Q: The target is the HPr-rel-A system PqqD family peptide chaperone from Crenothrix polyspora: MTQNTRWQSVSNIELYTTQENEDNNSIVYNPLSGETHQLNLMAIDALNFLHQPASVSALTQHICSLYQTDSTDDIHLHMTQLIEQFDDLGLIKLCQS

The starting binder is an antibody Fv, numbered sequentially along each chain: VH: QVQLVQSGSELKKPGASVKVSCKASGYTIKDYAIHWVRQAPGQGLEWMGWISVELGILTYADDFKGRFVFSLDTSVSTAYLQISSLKAEDTAVYYCARDLKGSFIAAYWGQGTLVTVSS VL: DIVMTQSPLSLPVTPGEPASISCKSSQSYFRSTRGVYTVAWYLQKPGQSPQLLIYWDNKRASGVPDRFSGSGSGTDFTLKISRVEAEDVGVYYCKQSSSARAFGQGTKLEIK

Co-folded model of the target and the binder:
């Protein structure tokens, strides 16, 4: 995966978010796989950002800004790993253009 | 040496609950995902899902997104599978397995836990 | 859903002879982040837990003899055993690790 590769969430996934218990966990359902995913706050923030095509670097900057952190290298590693998992789960796709 | 040791066999009645434990040693449990796999008697392997605390993701396969709950307690290096409202069709051997690090490849397997549900 | 279909489902083999197990996925899935197909092969010997044999294309897991090899691309994958030994009896499963993490239905290898 290159730094300039852009990713976008798959359009047919279904997102359900609860605010009741303040866990901020979200449920994502993928009707193609039939799988249900429970995502923590940072994971769902990343997936939501990827509704528009974005690179790992752009995602990293977004997450750093949202969580008000200077630890860019640590976040970049985490976002790289998260993108690999989202790709494996079929929640994102390579964006051609 | 990576090792996963599961709790002993269980005999339950329909409607009860069970909690299968999977104790990890030889690595830091939060750094790798744990798969759960079911094998009904005389049947093949059925992937139930996985839990990755590091990435903040739990995934349940379609048939396992209700009565089945995965959890992990890092303080005792143990993953858990809880099954509620047990049915006779839940009778199976349940395996835990450690992932190869974000690969969805179940590399190191526990010995399995037989759960028997009968009246 | 991605369905993994194995053939044959039963494989009687004479010791010392080669064996070949086919696994076909209902969809082609190439994992762009890893540059490989995400098919793995497992053996469950009688009375034991499954064990990983082959992962990512054709990588052997630790301790797996070199008589086991994997191959394939697209939707068609093959596990080969160059010379079957008595200890190789059991049920072989393929599994895709992307999109739908389904096991194949299993191939029972037995000595005839």
């Amino acid at each position: 995966m290159t730094q300039n590769t852009r990713w976008q969430s798959v359009s047919n996934i279904e997102l359900y978010t609860t605010q009741e218990n303040e866990d901020n966990n979200s449920i994502v359902y993928n009707p193609l796989s039939g799988e249900t995913h429970q995502l923590n706050l940072m994971a769902i923030d990343a997936l939501n950002f990827l509704h528009q095509p974005a690179s790992v670097s752009a995602l990293t900057q977004h997450i750093c800004s949202l969580y008000q952190t200077d630890s860019t290298d640590d976040i970049h590693l985490h976002m790289t790993q998260l993108i690999e998992q989202f790709d494996d789960l079929g929640l994102i796709k390579l964006c051609q253009s | 040496q990576v090792q996963l040791v599961q709790s002993g066999s269980e005999l339950k009645k329909p409607g009860a609950s069970v909690k299968v434990s999977c104790k990890a040693s030889g690595y830091t449990i939060k750094d790798y995902a744990i798969h759960w796999v079911r094998q009904a008697p005389g049947q093949g392997l059925e992937w139930m899902g996985w839990i990755s605390v590091e990435l903040g993701i739990l995934t349940y396969a379609d048939d396992f997104k209700g009565r089945f709950v995965f959890s992990l307690d890092t303080s005792v290096s143990t993953a858990y599978l809880q099954i509620s409202s047990l049915k006779a069709e839940d009778t199976a051997v349940y395996y835990c397995a450690r992932d190869l690090k974000g690969s969805f490849i179940a590399a190191y397997w526990g010995q399995g836990t037989l759960v028997t549900v009968s009246s | 859903d991605i369905v993994m279909t194995q053939s044959p489902l039963s494989l009687p083999v004479t010791p010392g002879e080669p064996a070949s197990i086919s696994c076909k996925s209902s969809q082609s899935y190439f994992r762009s982040t890893r540059g490989v197909y995400t098919v793995a092969w497992y053996l469950q010997k009688p009375g034991q837990s499954p064990q990983l044999l082959i992962y990512w294309d054709n990588k052997r897991a630790s301790g797996v003899p070199d008589r086991f090899s994997g191959s394939g691309s697209g939707t068609d994958f093959t596990l080969k055993i160059s010379r079957v030994e008595a200890e190789d009896v059991g049920v072989y499963y393929c599994k895709q690790s992307s999109s739908a993490r389904a096991f194949g239905q299993g191939t029972k290898l037995e000595i005839k």

Where do they meet?

A: VH CDR-H2 and the adjoining framework form backbone hydrogen bonds with target Thr36, Gln38 and Asn40, along a strand and the loop after it. Side chains from both VH and VL cover the target helix spanning Gln81 to Leu89, which includes the acidic Glu84, Asp87 and Asp88. All structures and binding effects here are computed, not measured, and may be mistaken.

Q: What does VL p.Arg31Leu do?

A: This CDR-L1 arginine forms a salt bridge with target Asp88 and a hydrogen bond to the Glu84 backbone. The mutation is expected to enhance affinity, giving a new working design. Leucine rests against target Asp87 and Asp88, while VL Tyr29, VL Ser32 and VH Trp50 gain contact with target Gly90, Trp7 and Leu89, respectively. In this setting, the added packing may outweigh the lost bonds.

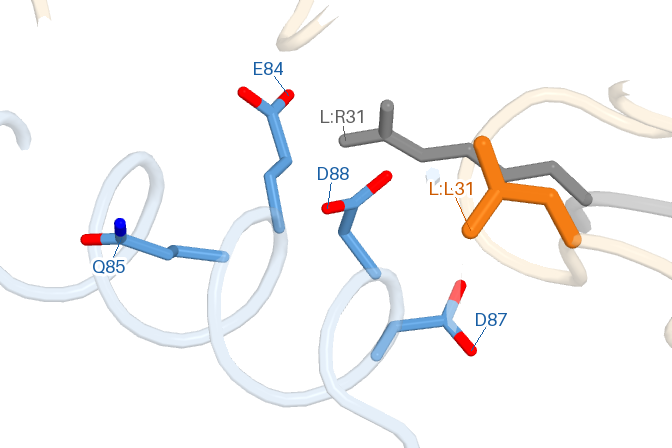
VL p.Arg31Leu is shown with the old side chain gray, the new one orange, and target Glu84, Gln85, Asp87 and Asp88 blue. Only one of the repeated predictions is pictured each time, with dashes for its possible hydrogen bonds; a bond that most other predictions lack is treated as absent in the text.

Q: What about VH p.Leu55Met with VL p.Thr33Pro?

A: VH Leu55 lies against target Gln81, Leu82 and Gln85. VL Thr33 touches target Trp7, Ile83 and Glu84, and hydrogen-bonds to Asp87 through both backbone and side chain. The pair is expected to reduce affinity greatly and is dropped. Methionine adds contact with target His78, while proline touches Met1, Trp7 and Glu84 but loses the Asp87 bonds. Proline has neither an amide hydrogen nor a hydroxyl to donate, a plausible cause, though the two effects are not separated.

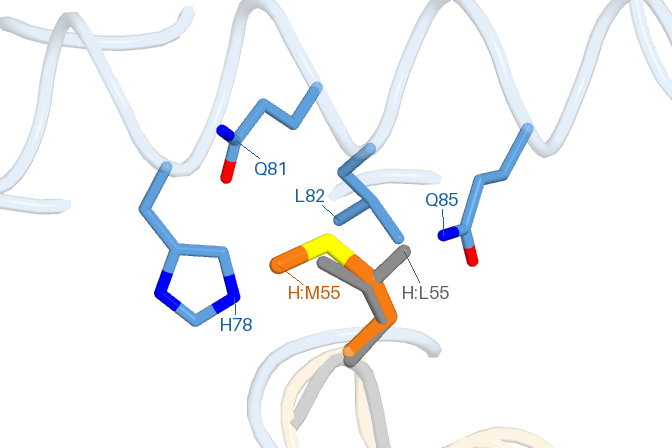
VH p.Leu55Met appears with target His78, Gln81, Leu82 and Gln85.

Q: How does VL p.Ser32Gly fare?

A: This CDR-L1 serine touches target Trp7, and its backbone bonds to Asp87. Glycine is expected to reduce affinity, so serine stays. The backbone bond survives, but the Trp7 contact goes, and the extra flexibility may loosen the loop.

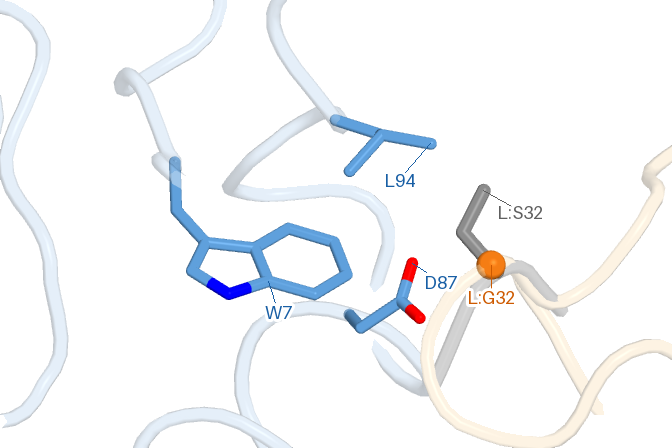
VL p.Ser32Gly is drawn with target Trp7, Asp87 and Leu94.

Q: And VH p.Leu58Ile with VH p.Phe104Asn?

A: Leu58 in CDR-H2 touches target Gln38 and pairs with its backbone. Phe104 in CDR-H3 lies against target Glu84, Gln85 and Asp88. Together the mutations are expected to enhance affinity, and both enter the working design. Isoleucine keeps only the backbone pairing, while asparagine hydrogen-bonds to Gln85 and Asp88. An amide probably suits this polar patch better than an aromatic ring, but neither mutation can take sole credit.

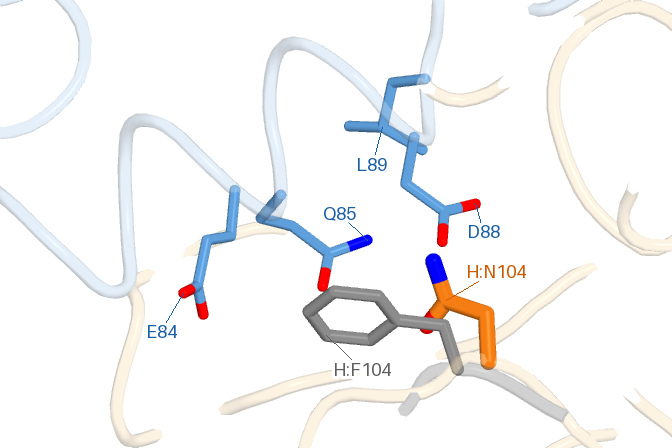
VH p.Phe104Asn appears with target Glu84, Gln85, Asp88 and Leu89.

Q: What comes of VL p.Ser32Gln plus VL p.Ser98Gly?

A: Ser32 contacts target Trp7 and Asp87, and Ser98 in CDR-L3 touches target Asp88. Affinity is expected to stay about the same, and neither is kept. Glutamine retains the serine's contacts and reaches target Leu94. Gly98 gains a backbone bond to Asp88 as VL Ser99 loses its own, which may be an even trade.

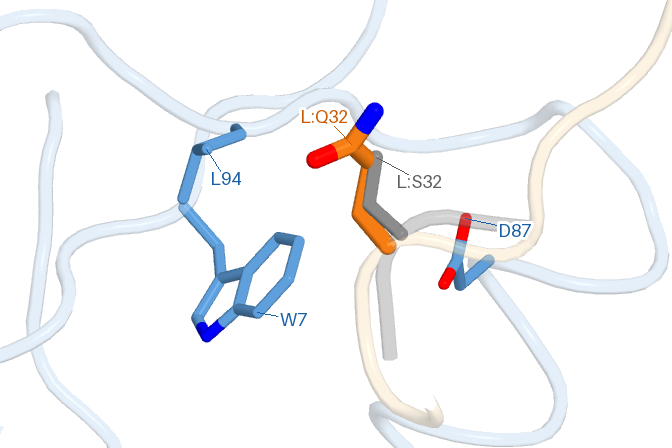
VL p.Ser32Gln is shown with target Trp7, Asp87 and Leu94.

Q: Suppose VL p.Ser98Gly comes with VL p.Ser99Ala?

A: Both serines meet target Asp88, the first by packing and the second through its backbone. This design is expected to leave affinity much as it is and is set aside. Gly98 takes over the backbone bonding, while Ala99 only grazes the target, so the interaction seems merely to move along the loop.

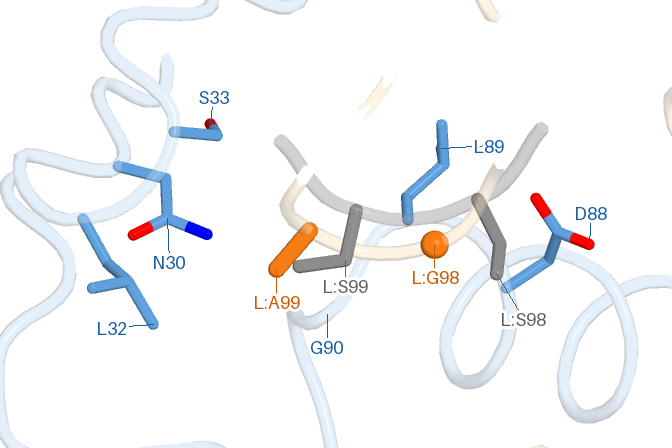
VL p.Ser98Gly and p.Ser99Ala appear with target residues including Leu32, Ser33 and Asp88.

Q: What does VL p.Ala100Gly change?

A: This CDR-L3 alanine rests on target Ser33. No clear shift in affinity is expected, so it stays. Glycine gives up that contact and makes a backbone hydrogen bond to target Glu35, which may compensate.

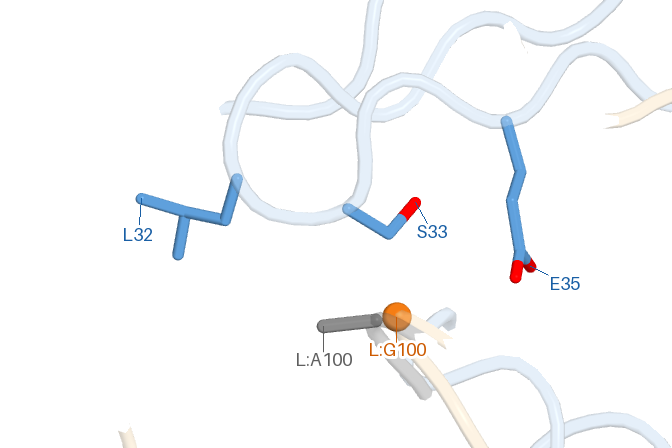
VL p.Ala100Gly is drawn with target Leu32, Ser33 and Glu35.

Q: How about VH p.Asn104Ala with VL p.Arg34Tyr?

A: VH Asn104 bonds to target Gln85 and Asp88, and VL Arg34 in CDR-L1 forms a salt bridge with target Glu84. Replacing both is expected to reduce affinity, and the working design stands. Alanine scarcely reaches the helix, and tyrosine touches and hydrogen-bonds to Glu84 without pairing its charge. VL Thr33 also loses some packing. Any of these losses could contribute.

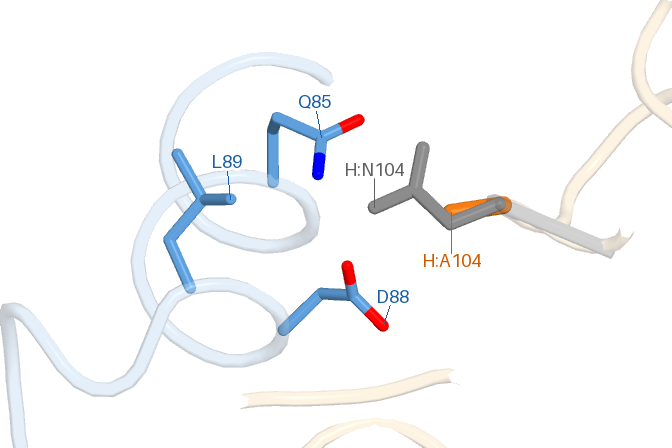
VH p.Asn104Ala appears with target Gln85, Asp88 and Leu89.

Q: And VL p.Ser97Thr?

A: This CDR-L3 serine has only marginal contact with target Asp88. Expected affinity is essentially unchanged, and the mutation is not adopted. Threonine is just as peripheral, so its extra methyl group probably has little to engage.

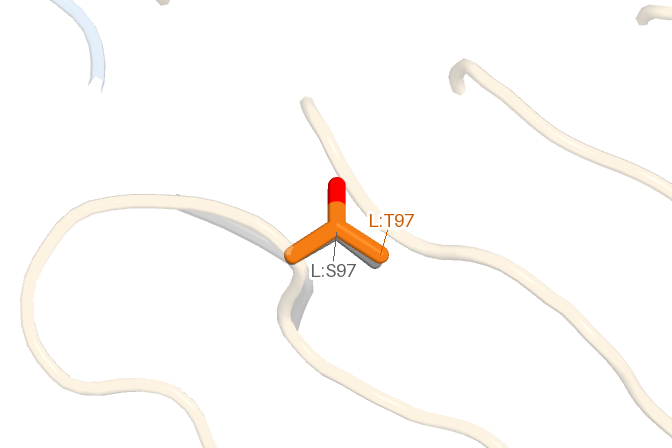
VL p.Ser97Thr is shown with no target residue near enough to draw.

Q: What happens with VL p.Arg34Lys?

A: The arginine pairs with target Glu84. Lysine is expected to give similar affinity, so arginine remains. The salt bridge persists with some added packing, suggesting that either positive side chain serves.

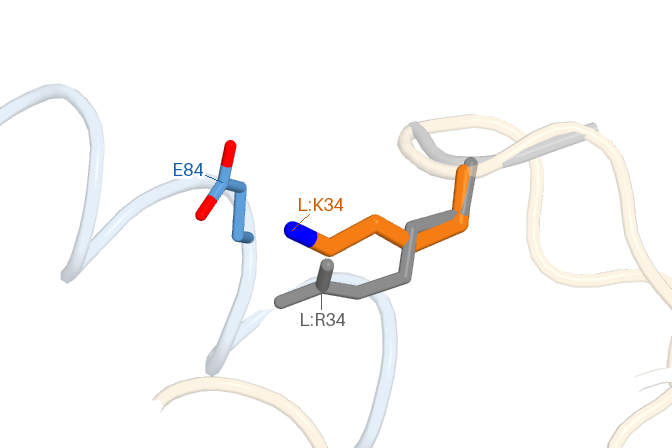
VL p.Arg34Lys is drawn with target Glu84.

Q: What about VH p.Ile57Asp?

A: This CDR-H2 isoleucine sits between the target's strand and helix, against Leu39, Gln85 and Leu89. The mutation is expected to reduce affinity sharply and is discarded. Aspartate still touches Leu39 and hydrogen-bonds to Gln85, but loses Leu89. Burying a charge among leucines probably costs far more than the new bond returns.

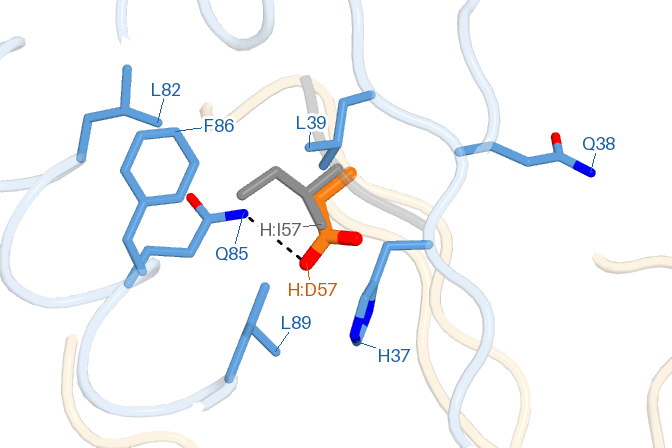
VH p.Ile57Asp appears with target residues including Leu39, Gln85, Phe86 and Leu89.

Q: How does VH p.Leu55Ile compare?

A: In the working design, this CDR-H2 leucine touches target Gln81 and Gln85. Affinity is expected to hold about level, and leucine stays. Isoleucine meets the same residues. Nearby, the VH Gly102 backbone gains a bond to Gln85 as VH Trp50 loses contact with it, perhaps balancing out.

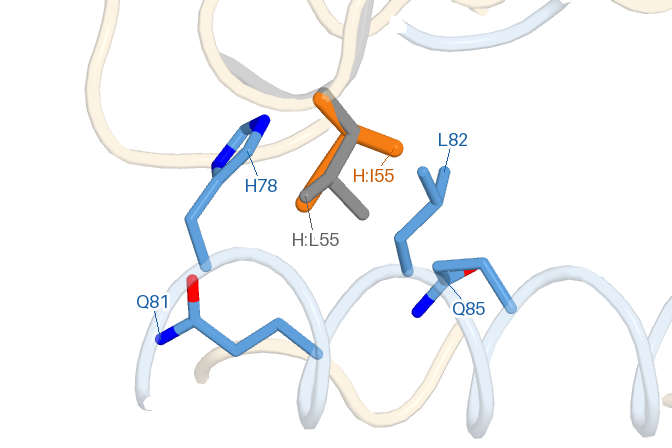
VH p.Leu55Ile is shown with target His78, Gln81, Leu82 and Gln85.

Q: And VL p.Ser99Ala together with VL p.Ala100Gly?

A: Ser99 bonds to the backbone of target Asp88, and Ala100 touches target Ser33. The pair is expected neither to enhance nor to reduce affinity appreciably, and is left out. Ala99 keeps the backbone bond and touches target Leu89, while Gly100 bonds to target Glu35. Losing the Ser33 contact and a bond from VL Tyr29 to target Asp87 may offset those gains.

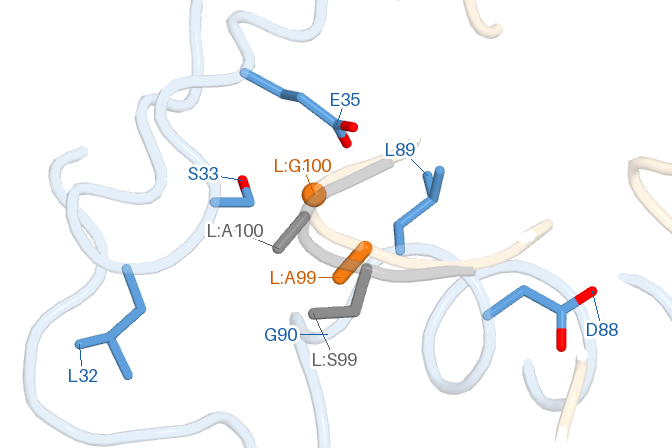
VL p.Ser99Ala and p.Ala100Gly appear with target residues including Ser33, Glu35, Asp88 and Leu89.

Q: What does VH p.Leu55Phe do?

A: The leucine lies on target Gln81 and Gln85. Little change in affinity is expected, so it is retained. The larger ring also reaches target His78 and Leu82, and VH Gly102 again replaces VH Trp50 at Gln85. The position seems tolerant of hydrophobic shapes without rewarding extra bulk.

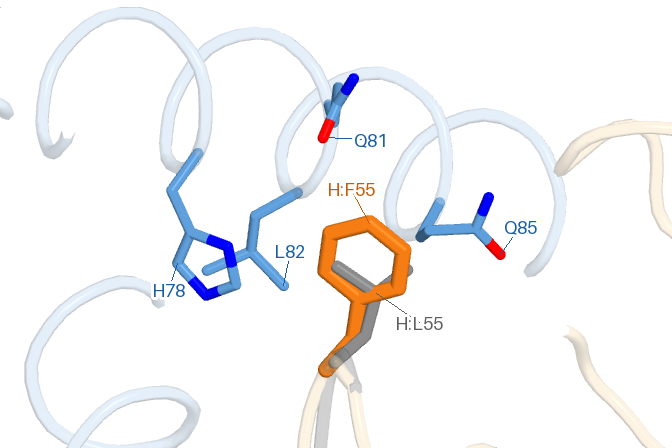
VH p.Leu55Phe is drawn with target His78, Gln81, Leu82 and Gln85.

Q: How about VH p.Glu54Asp with VL p.Ser99Ala?

A: VH Glu54 in CDR-H2 only brushes target His78, while VL Ser99 has its backbone bond to target Asp88. The design is expected to roughly match the working design in affinity and does not replace it. Aspartate stays at the fringe and alanine preserves the bond, so neither original side chain appears to contribute much.

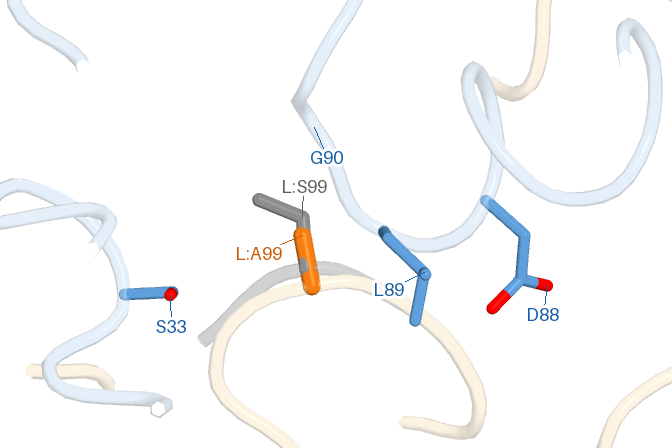
VL p.Ser99Ala is shown with target Ser33, Asp88, Leu89 and Gly90.

Q: What if VL p.Leu31Arg restores the starting residue?

A: The leucine rests against target Asp87 and Asp88. The reversal is expected to leave affinity about the same, and leucine stays. Arginine now forms its salt bridge with Asp87, and VL Arg34 gains one with Asp88, while some other contacts disappear. Leucine's earlier advantage may therefore depend on its surroundings, which now include two VH mutations.

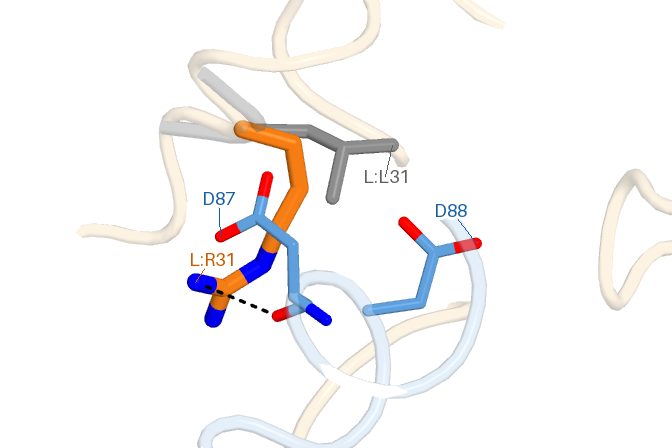
VL p.Leu31Arg appears with target Asp87 and Asp88.

Q: And VH p.Thr28Ile with VL p.Ser98Gly?

A: VH Thr28 in CDR-H1 has no consistent contact with the target, and VL Ser98 touches target Asp88. The expected effect on affinity is negligible, so neither is carried forward. Isoleucine also finds no lasting partner, and Gly98 again takes the Asp88 backbone bond from VL Ser99, apparently without net benefit.

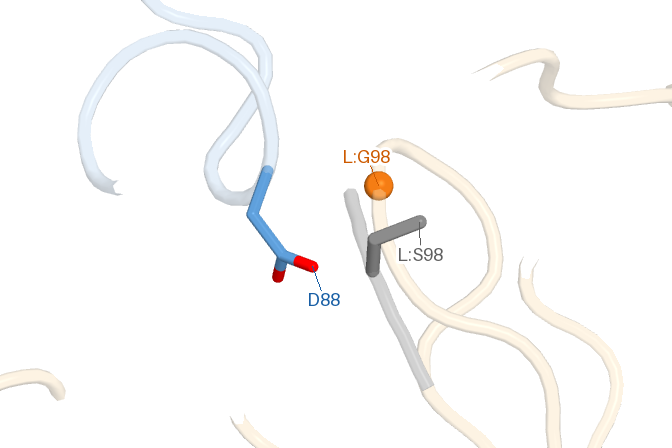
VL p.Ser98Gly is drawn with target Asp88.

Q: What comes of VH p.Gly56Ala with VL p.Ser99Gly?

A: Both residues make backbone bonds, VH Gly56 to target Asn40 and VL Ser99 to target Asp88. Comparable affinity is expected, and the working design is unchanged. Alanine packs against Asn40 in place of the bond, possibly compensating for it, while glycine keeps the Asp88 bond, which needs no side chain.

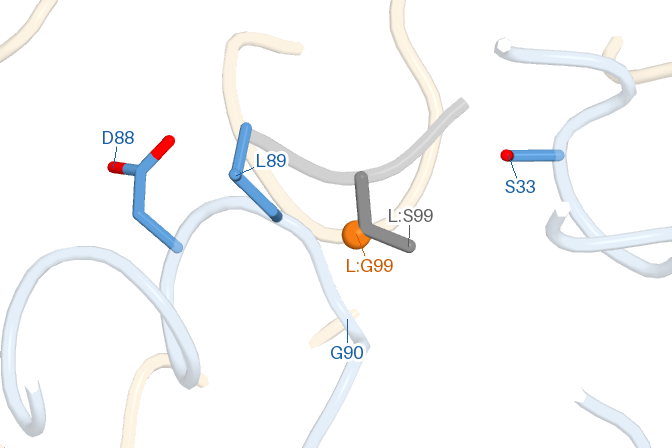
VL p.Ser99Gly appears with target Ser33, Asp88, Leu89 and Gly90.

Q: Which design is best overall?

A: The one carrying VL p.Arg31Leu, VH p.Leu58Ile and VH p.Phe104Asn. Together these are expected to enhance affinity over the start, and the interface is modelled with confidence. Its sequence is: VH: QVQLVQSGSELKKPGASVKVSCKASGYTIKDYAIHWVRQAPGQGLEWMGWISVELGIITYADDFKGRFVFSLDTSVSTAYLQISSLKAEDTAVYYCARDLKGSNIAAYWGQGTLVTVSS VL: DIVMTQSPLSLPVTPGEPASISCKSSQSYFLSTRGVYTVAWYLQKPGQSPQLLIYWDNKRASGVPDRFSGSGSGTDFTLKISRVEAEDVGVYYCKQSSSARAFGQGTKLEIK

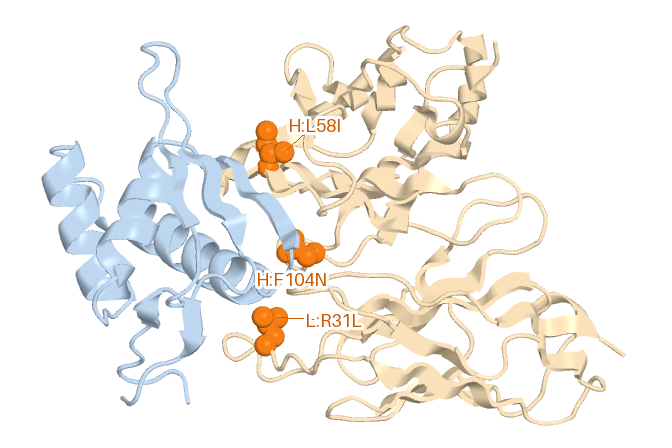
The whole complex shows the target pale blue, the binder pale orange, and side chains that differ from the start as orange spheres.

Q: What does this target want from a binder?

A: The predictions favor backbone pairing from VH Ile58 and Tyr60 to the target strand, beside a hydrophobic side chain at VH 57 that meets target Leu39 and Leu89. Along the acidic helix they favor hydrogen-bond donors and positive charge: VL Thr33 at target Asp87, arginine or lysine at VL 34 for Glu84, and VH Asn104 at Gln85 and Asp88. Much of that evidence comes from paired mutations, so individual roles remain inferred.

They also favor a side chain at VL 32 that reaches target Trp7, while leucine's benefit at VL 31 seems to depend on context. VH 55 accepts leucine, isoleucine or phenylalanine, and VL 97 to 100 tolerate swaps among small residues. The predictions argue against aspartate at VH 57 and glycine at VL 32 and, less certainly, against proline at VL 33 or giving up the VH 104 amide and the VL 34 charge together.